Target, the bacterial damage-inducible protein DinB: MDHFPDLLRVQYDLARDSRGELLKFCGRLALEEFVLENSAFGRGSVRNLLTHIGNTYLYWIGEVCLGRDMTYAEYNSIPDLMGILRHFDLVDRVMGSFLAESGDLGLREATFQLNGSPGKASFLKIFTHTLSHEFHHKGQILSLCRHLGYIPVDTDIMR

Starting minibinder: SKYSKRGQLYLSKVIELMEEFKETGDESKLNLAKIAYEIFKIQAPGYKEEIKKLKKEIAELDN

The predicted pose of the binder on its target:
């Protein structure tokens, strides 16, 4: 178990590497396309989906695991990709604090409210949720970009 | 003009993140600066001298 935080750090670094390819690709969108809502794609726009990914990290890691008083971005408060980079800067800092805790991340549990009901989960389950949630929405973003007429670059971890 | 408002904003963001890295040593700032730099190149290909200068500076910070 001495290597457990190191393994989670590797997993986050791999997810972040994939995120970097996605964000660089999103830099090709016109601003109008970046914020253009399409209700067939969950949260409506590339901007909204990226914001939601970040907010989910802030909630589950920052508030639930770390007990911090977090502020979440409203979609319209992030007008462009520069704002998204700032949003993920905060996510990286929060995740860095979480990963700096050693030795017991898999044994620690958090309690929370989910859809009005109390819940309890291990820090490991919560961490796994945030990474898989990001990749779920990355797929939606890439599909939305195809609808906008773009051919997405490869953003897989293996590429 | 080859200089756009979006290009100027991304240029300033790259510089901001690089300076924050220099001040804090926080590797996530350098990672975000590299992403911002690539977006800057896409949005402002006419900023040729700034692109060349930033490429060199980022490589120096990365070592």
């Amino acid at each position: 178990m001495d290597h457990f935080p190191d393994l989670l750090r590797v997993q986050y670094d791999l997810a972040r590497d994939s995120r970097g390819e996605l964000l660089k690709f999103c830099g090709r969108l016109a601003l109008e396309e970046f914020v253009l809502e399409n209700s067939a794609f969950g949260r409506g726009s590339v901007r909204n989906l990226l914001t939601h990914i970040g907010n989910t990290y802030l909630y589950w890691i920052g508030e639930v695991c770390l007990g911090r008083d977090m502020t979440y971005a409203e979609y319209n408060s992030i007008p462009d990709l520069m704002g998204i980079l700032r949003h993920f800067d905060l996510v990286d800092r929060v995740m860095g604090s979480f990963l700096a805790e050693s030795g017991d991340l898999g044994l620690r549990e958090a309690t929370f409210q989910l859809n009005g009901s109390p819940g309890k989960a291990s820090f490991l389950k919560i961490f796994t949720h945030t990474l898989s949630h990001e990749f779920h929405h990355k797929g939606q973003i890439l599909s939305l970009c195809r609808h906008l007429g773009y051919i997405p670059v490869d953003t897989d971890i293996m590429r | 003009s080859k200089y756009s408002k979006r290009g100027q904003l991304y240029l300033s963001k790259v510089i901001e993140l690089m300076e924050e890295f220099k001040e804090t040593g926080d590797e996530s700032k350098l990672n975000l600066a590299k992403i911002a730099y690539e977006i800057f190149k896409i949005q402002a290909p006419g900023y040729k001298e700034e692109i060349k200068k930033l490429k060199k500076e980022i490589a120096e910070l990365d070592n």

All structures and changes in binding described here were computed, and none was checked by experiment.

## Step 1

The replacements L32I and E38K together scored far below the starting design, which remained the template. In its second helix, L32 had rested against target D89 and E38 against target K24. The variant could not be placed reliably on the target. A lysine facing K24 may have been repelled, and isoleucine's branch near the backbone suits helices less well than leucine's shape.

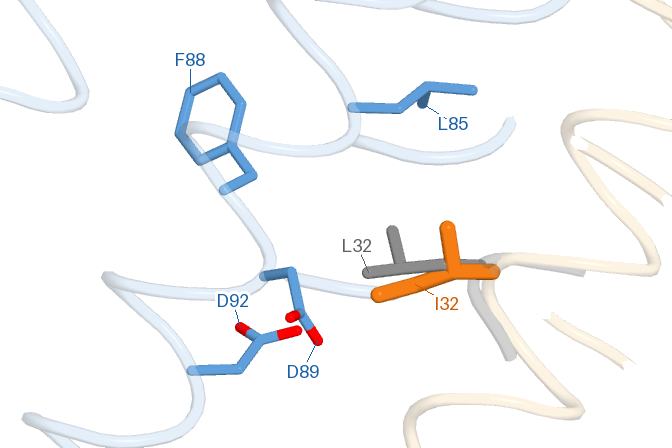
L32I near target L85, F88, D89 and D92, with the old side chain gray, the new one orange and target residues blue. Each close-up shows one of several predicted models, with close polar atoms joined by dashes; some don't hold up in repeat predictions, and the text doesn't count them.

## Step 2

L9Q with E38A outperformed the template in silico and replaced it. In the first helix, L9 had lain against target M82, which glutamine only grazed. A38 still met target K24, while contacts from binder Y10 to target L81 and binder K29 to target D89 were reduced. These losses did not explain the gain, although alanine's preference for helices may have helped.

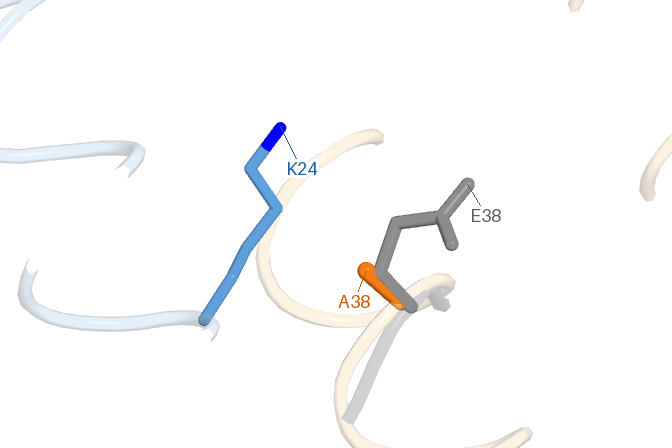
E38A beside target K24.

## Step 3

Predicted affinity was much lower with E20D and I39V, and neither was kept. Binder E20 had sat near the like-charged target D89, whereas aspartate made no lasting contact. I39 had covered target G27, L81 and L85; the smaller valine no longer reached L85, which binder I35 now met. Poorer filling of this hydrophobic patch was a plausible cause, though the replacements were not separated.

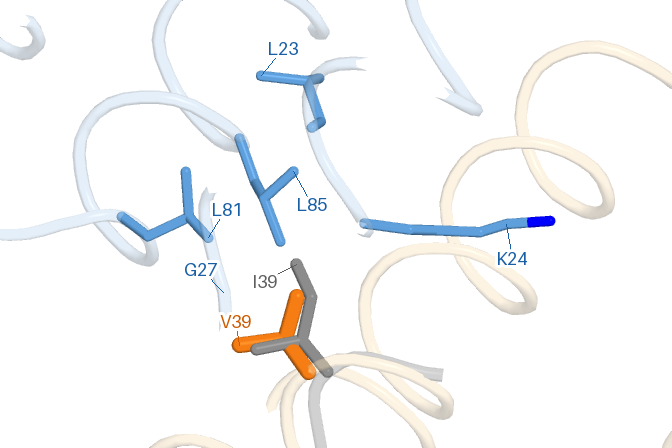
I39V among target L23, K24, G27, L81 and L85.

## Step 4

E20T combined with L32I underperformed the template in silico and was dropped. T20 had no stable partner, and I32 left target D89 to brush target D92. Binder K13 gained a salt bridge to D89, but binder K29 lost its own, and binder S28 lost contact with D92. As in step 1, isoleucine may have fitted this part of the second helix poorly.

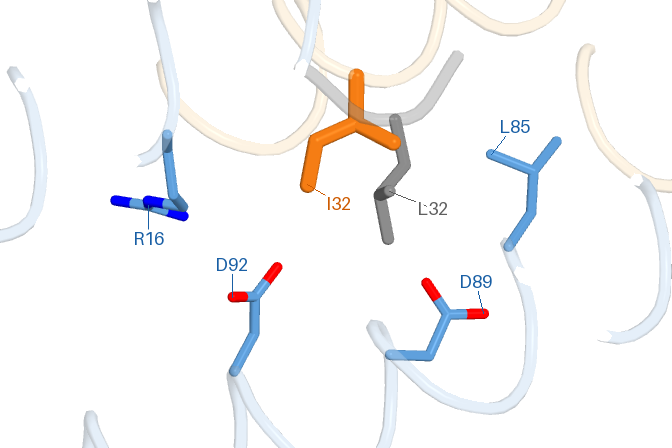
L32I with target R16, L85, D89 and D92.

## Step 5

R6K and A38M were predicted to destabilize the complex severely, so the template stood. Binder R6 had lightly touched target L31, and A38 had adjoined target K24. No dependable binding mode emerged, leaving the cause unresolved. Lysine kept the charge at position 6 but shortened its reach, while methionine added uncharged bulk beside K24.

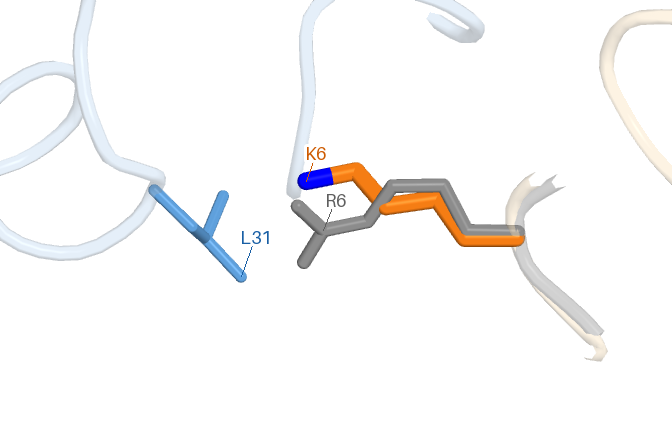
R6K near target L31, with the variant laid onto the earlier design's pose.

## Step 6

The pair K13S and A38E scored above the template and was carried forward. S13 kept the contact with target M82, and the restored E38 kept that with target K24. The larger change was around target R86, which now formed salt bridges with binder E16 and E20 and lay against binder L17. Binder Y10 lost its hydrogen bond to the M82 backbone, and binder I35 left target L23. Removing the long, positive lysine probably let the first helix approach R86, although E38 may also have contributed.

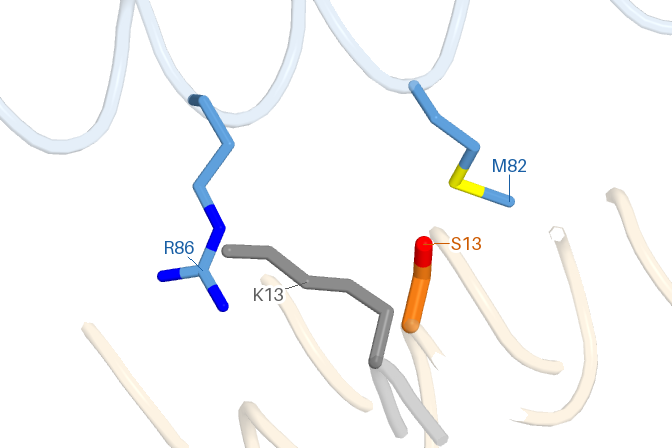
K13S beside target M82 and R86.

## Step 7

With Y10L, E20L, S28N and I42Q, predicted affinity was far lower, and the template was retained. L10 still met target M82. N28 added a hydrogen bond to target R16, and Q42 exchanged contact with target R28 for a hydrogen bond to the backbone of target K24. However, L20 could not form a salt bridge with target R86, and binder L17 also lost that residue. The new hydrogen bonds apparently did not compensate.

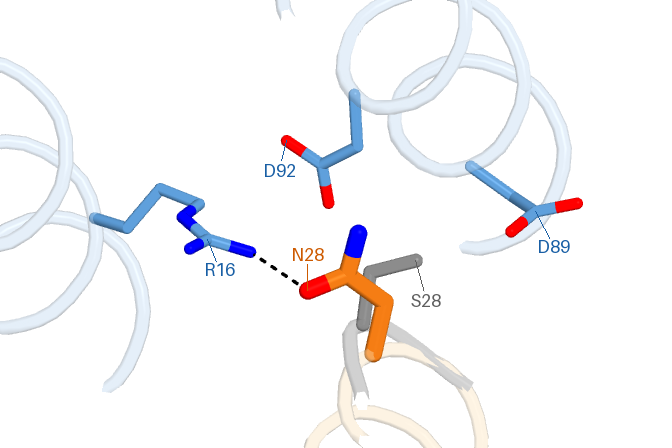
S28N with target R16, D89 and D92.

## Step 8

G7H, Q9E, Y10D and M18A were together predicted to stabilize the complex, giving a new template. H7, E9 and A18 made no persistent target contact. D10 kept tyrosine's contact with target M82 but brought a negative charge near target D80, and binder I39 lost contact with target G27. The contacts offered no explanation for the improvement. Replacing a flexible glycine might have steadied the first helix, but no replacement was tested alone.

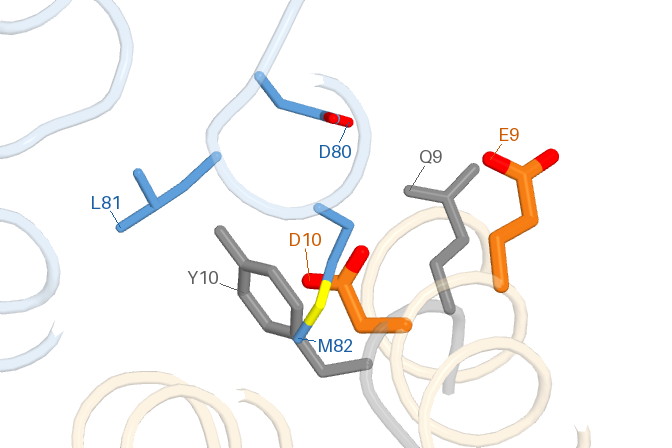
Y10D and Q9E near target D80, L81 and M82.

## Step 9

I42V with Q43R scored about level with the template and was not adopted. Valine only skimmed target R28, against which isoleucine had rested, while R43 preserved glutamine's hydrogen bond to the backbone of target G27. Binder I39 regained contact with G27, and binder K29 lay less closely against target D89. The end of the second helix seemed to allow some variation, perhaps because a backbone partner can accept different hydrogen-bond donors.

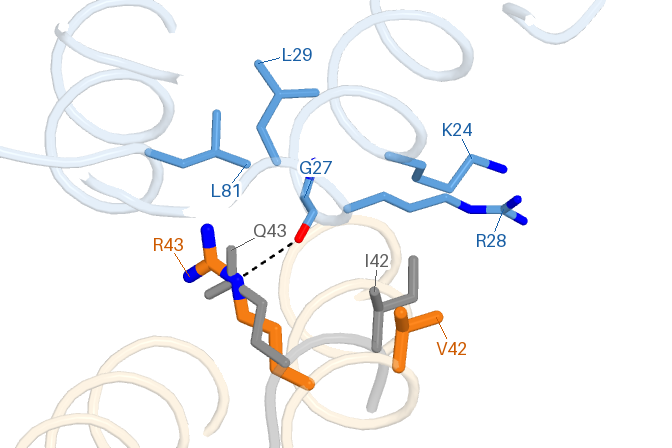
Q43R and I42V with target K24, G27, R28, L29 and L81.

## Step 10

A variant carrying S28K and Q43H underperformed heavily in silico and was discarded. In the template, S28, at the start of the second helix, formed a hydrogen bond to target R16 and touched target D92. Lysine contacted both but lost the hydrogen bond, and put a positive charge beside an arginine. H43 still bonded to the backbone of target G27, making position 28 the likelier source of the decline.

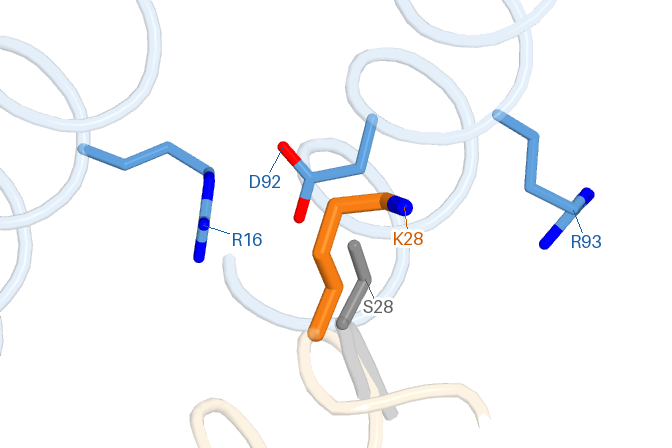
S28K among target R16, D92 and R93.

## Step 11

E16H, L17A, S28D and F40P gave a much lower predicted affinity, leaving the template in place. The model found no convincing arrangement of the complex. The replacements removed the side chains of E16 and L17 that had engaged target R86, and placed an acid beside target D92. F40 had only brushed target M82, but proline there could have broken the second helix. Any of these might have been responsible.

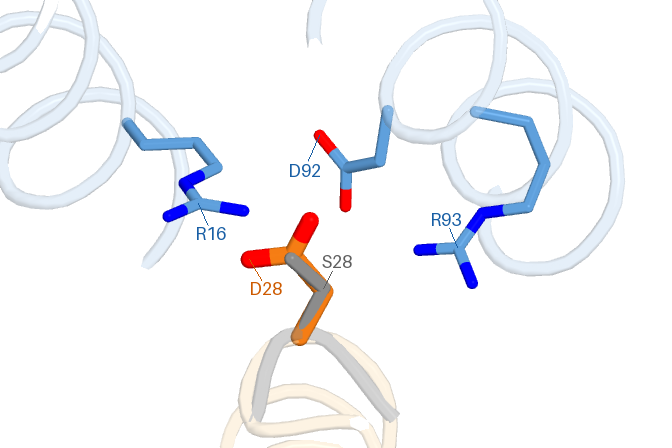
S28D near target R16, D92 and R93, with the variant laid onto the earlier design's pose.

## Step 12

D10V and F40L left predicted affinity essentially unchanged, and the template stayed. V10 kept the contact with target M82 and removed the like-charge pairing with target D80, but binder E9 then approached D80. L40 and binder A36 lost touch with M82, while binder I35 gained target L23 and K24. These shifts may have balanced out, and neither aspartate at 10 nor phenylalanine at 40 appeared essential.

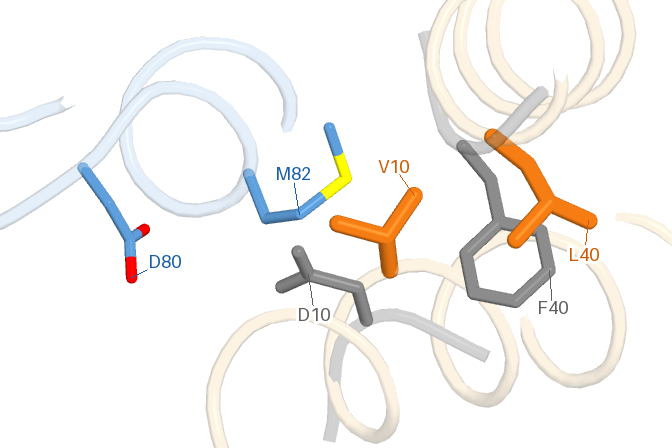
D10V and F40L near target D80 and M82.

## Step 13

Introducing N31P and A36V produced a design that scored far below the template and was set aside. N31 had made slight contact with target R16, and A36 had sat against target M82. The variant's position on the target was uncertain. Proline may have distorted the second helix, or valine may have crowded a space suited to alanine.

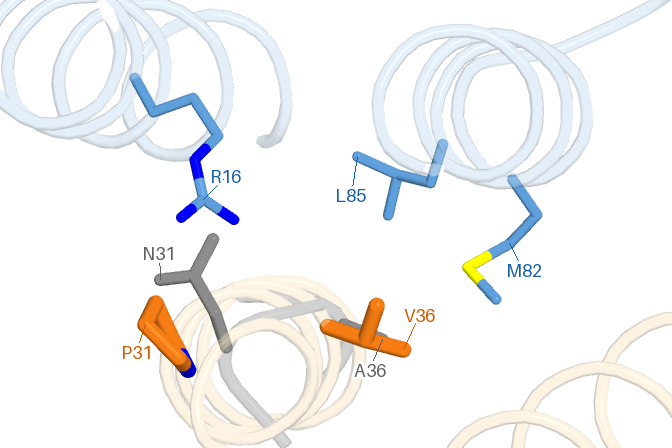
A36V and N31P with target R16, M82 and L85.

## Step 14

R6A, E16Q, I39Y and Q43R were predicted to destabilize the complex strongly and were not retained. A6 lost target L31. Y39 kept target L81 and M82 and also reached target D80, with which R43 formed a salt bridge in place of the hydrogen bond to target G27. Q16 lost the salt bridge to target R86, and binder L17 and E20 also disengaged from it, although binder S13 gained a hydrogen bond there. Neutralizing position 16, or a shift forced by the bulky tyrosine, could have broken up this cluster.

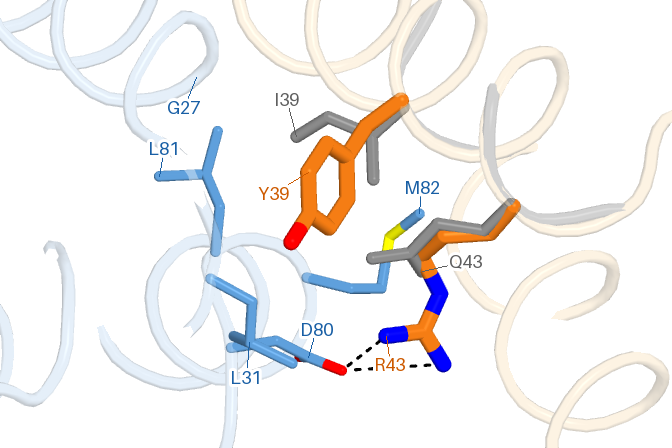
I39Y and Q43R with target G27, L31, D80, L81 and M82, the old binder laid onto the new pose.

## Step 15

The combination of V14L, S28E, E38R and Q43N underperformed by a wide margin in silico, and the template was kept. No reliable complex was obtained. E28 would have brought a negative charge toward target D92, and R38 a positive one toward target K24. The shorter N43 might not have reached the backbone of target G27, while V14 had only grazed target M82. Charge repulsion was a reasonable but unproven explanation.

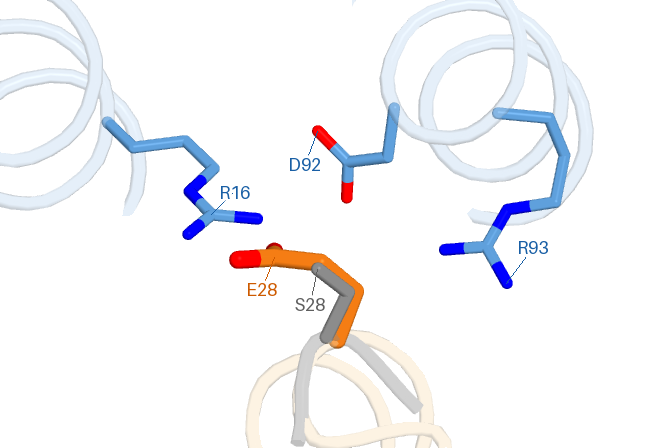
S28E near target R16, D92 and R93, with the variant laid onto the earlier design's pose.

## Step 16

Predicted affinity was far lower for E20H with I39G, and both were rejected. The variant had no well-defined position on the target. Histidine removed an acid that had paired with target R86. Glycine removed the side chain covering target L81 and M82 and probably loosened the helix, extending the loss of hydrophobic bulk seen in step 3.

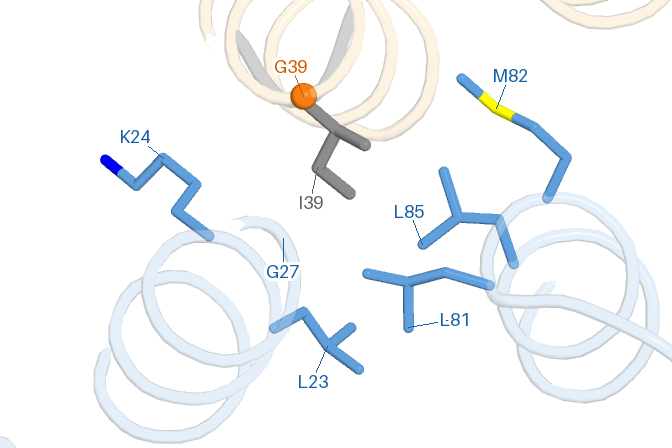
I39G among target L23, K24, G27, L81, M82 and L85, with the variant laid onto the earlier design's pose.

## Step 17

R6K, S13K, E38K and F40V scored far below the template, which was again unchanged. The modelled binding mode was too uncertain to read contacts from. K13 and K38 put positive charges back near target R86 and K24, undoing both replacements of step 6 and possibly causing repulsion. The effects of shortening R6 at target L31 and F40 at target M82 could not be separated from these.

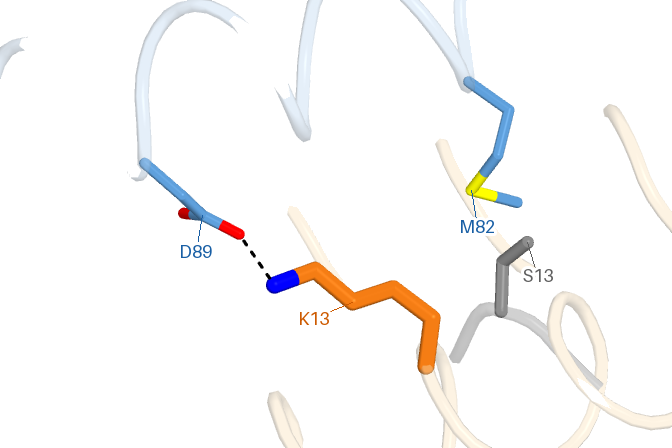
S13K with target M82 and D89.

## Step 18

E16P and S28P were predicted to destabilize the complex markedly and were not carried forward. P16 lost the salt bridge to target R86 and probably disturbed the first helix. P28 still touched target D92 but, lacking a hydroxyl, lost the hydrogen bond to target R16.

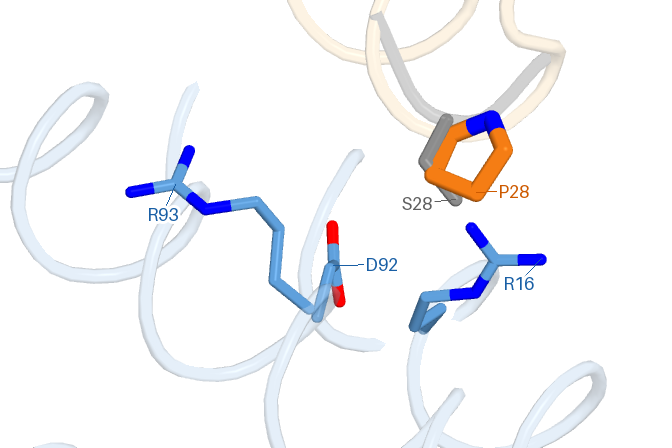
S28P among target R16, D92 and R93.

## Final design

The best design was the template from step 8: SKYSKRHQEDLSSVIELAEEFKETGDESKLNLAKIAYEIFKIQAPGYKEEIKKLKKEIAELDN

It differed from the start by G7H, L9E, Y10D, K13S and M18A, with position 38 back at glutamate. It scored far above the starting design, and its interface was predicted with confidence.

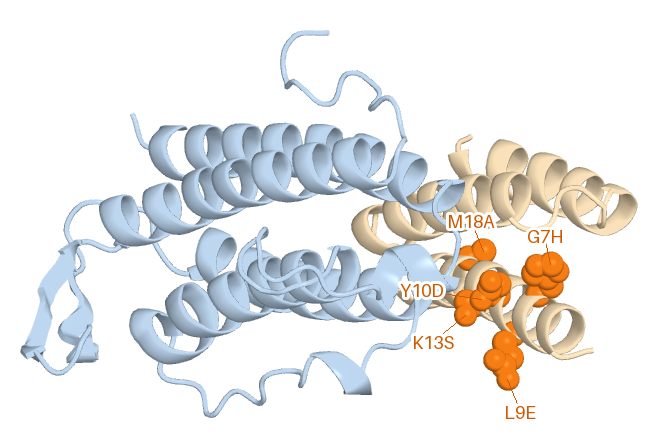
The whole final complex, with the target pale blue, the binder pale orange and side chains that differ from the start as orange spheres.

## What the target favored

The predictions favored a first helix that engaged target R86 through glutamates at binder positions 16 and 20 and leucine at 17, with a small, uncharged residue at 13. On the second helix, they favored I35, A36 and I39 against the hydrophobic patch of target L81, M82 and L85. Smaller and larger residues at 39 both appeared only in much poorer designs.

Serine suited position 28, beside target R16 and D92, and leucine suited 32, beside target D89. Binder D26 and K29 supplied salt bridges to target R93 and D89, though neither was varied. Position 38 accommodated glutamate or alanine opposite target K24, and position 43 a donor to the backbone of target G27, such as glutamine or arginine. Positions 10, 40 and 42 tolerated some change.

The predictions argued against positive charge at 13 or 38, loss of the acids facing R86, replacement of S28, and proline within the helices. Because every step combined replacements, these preferences were inferred from recurring patterns.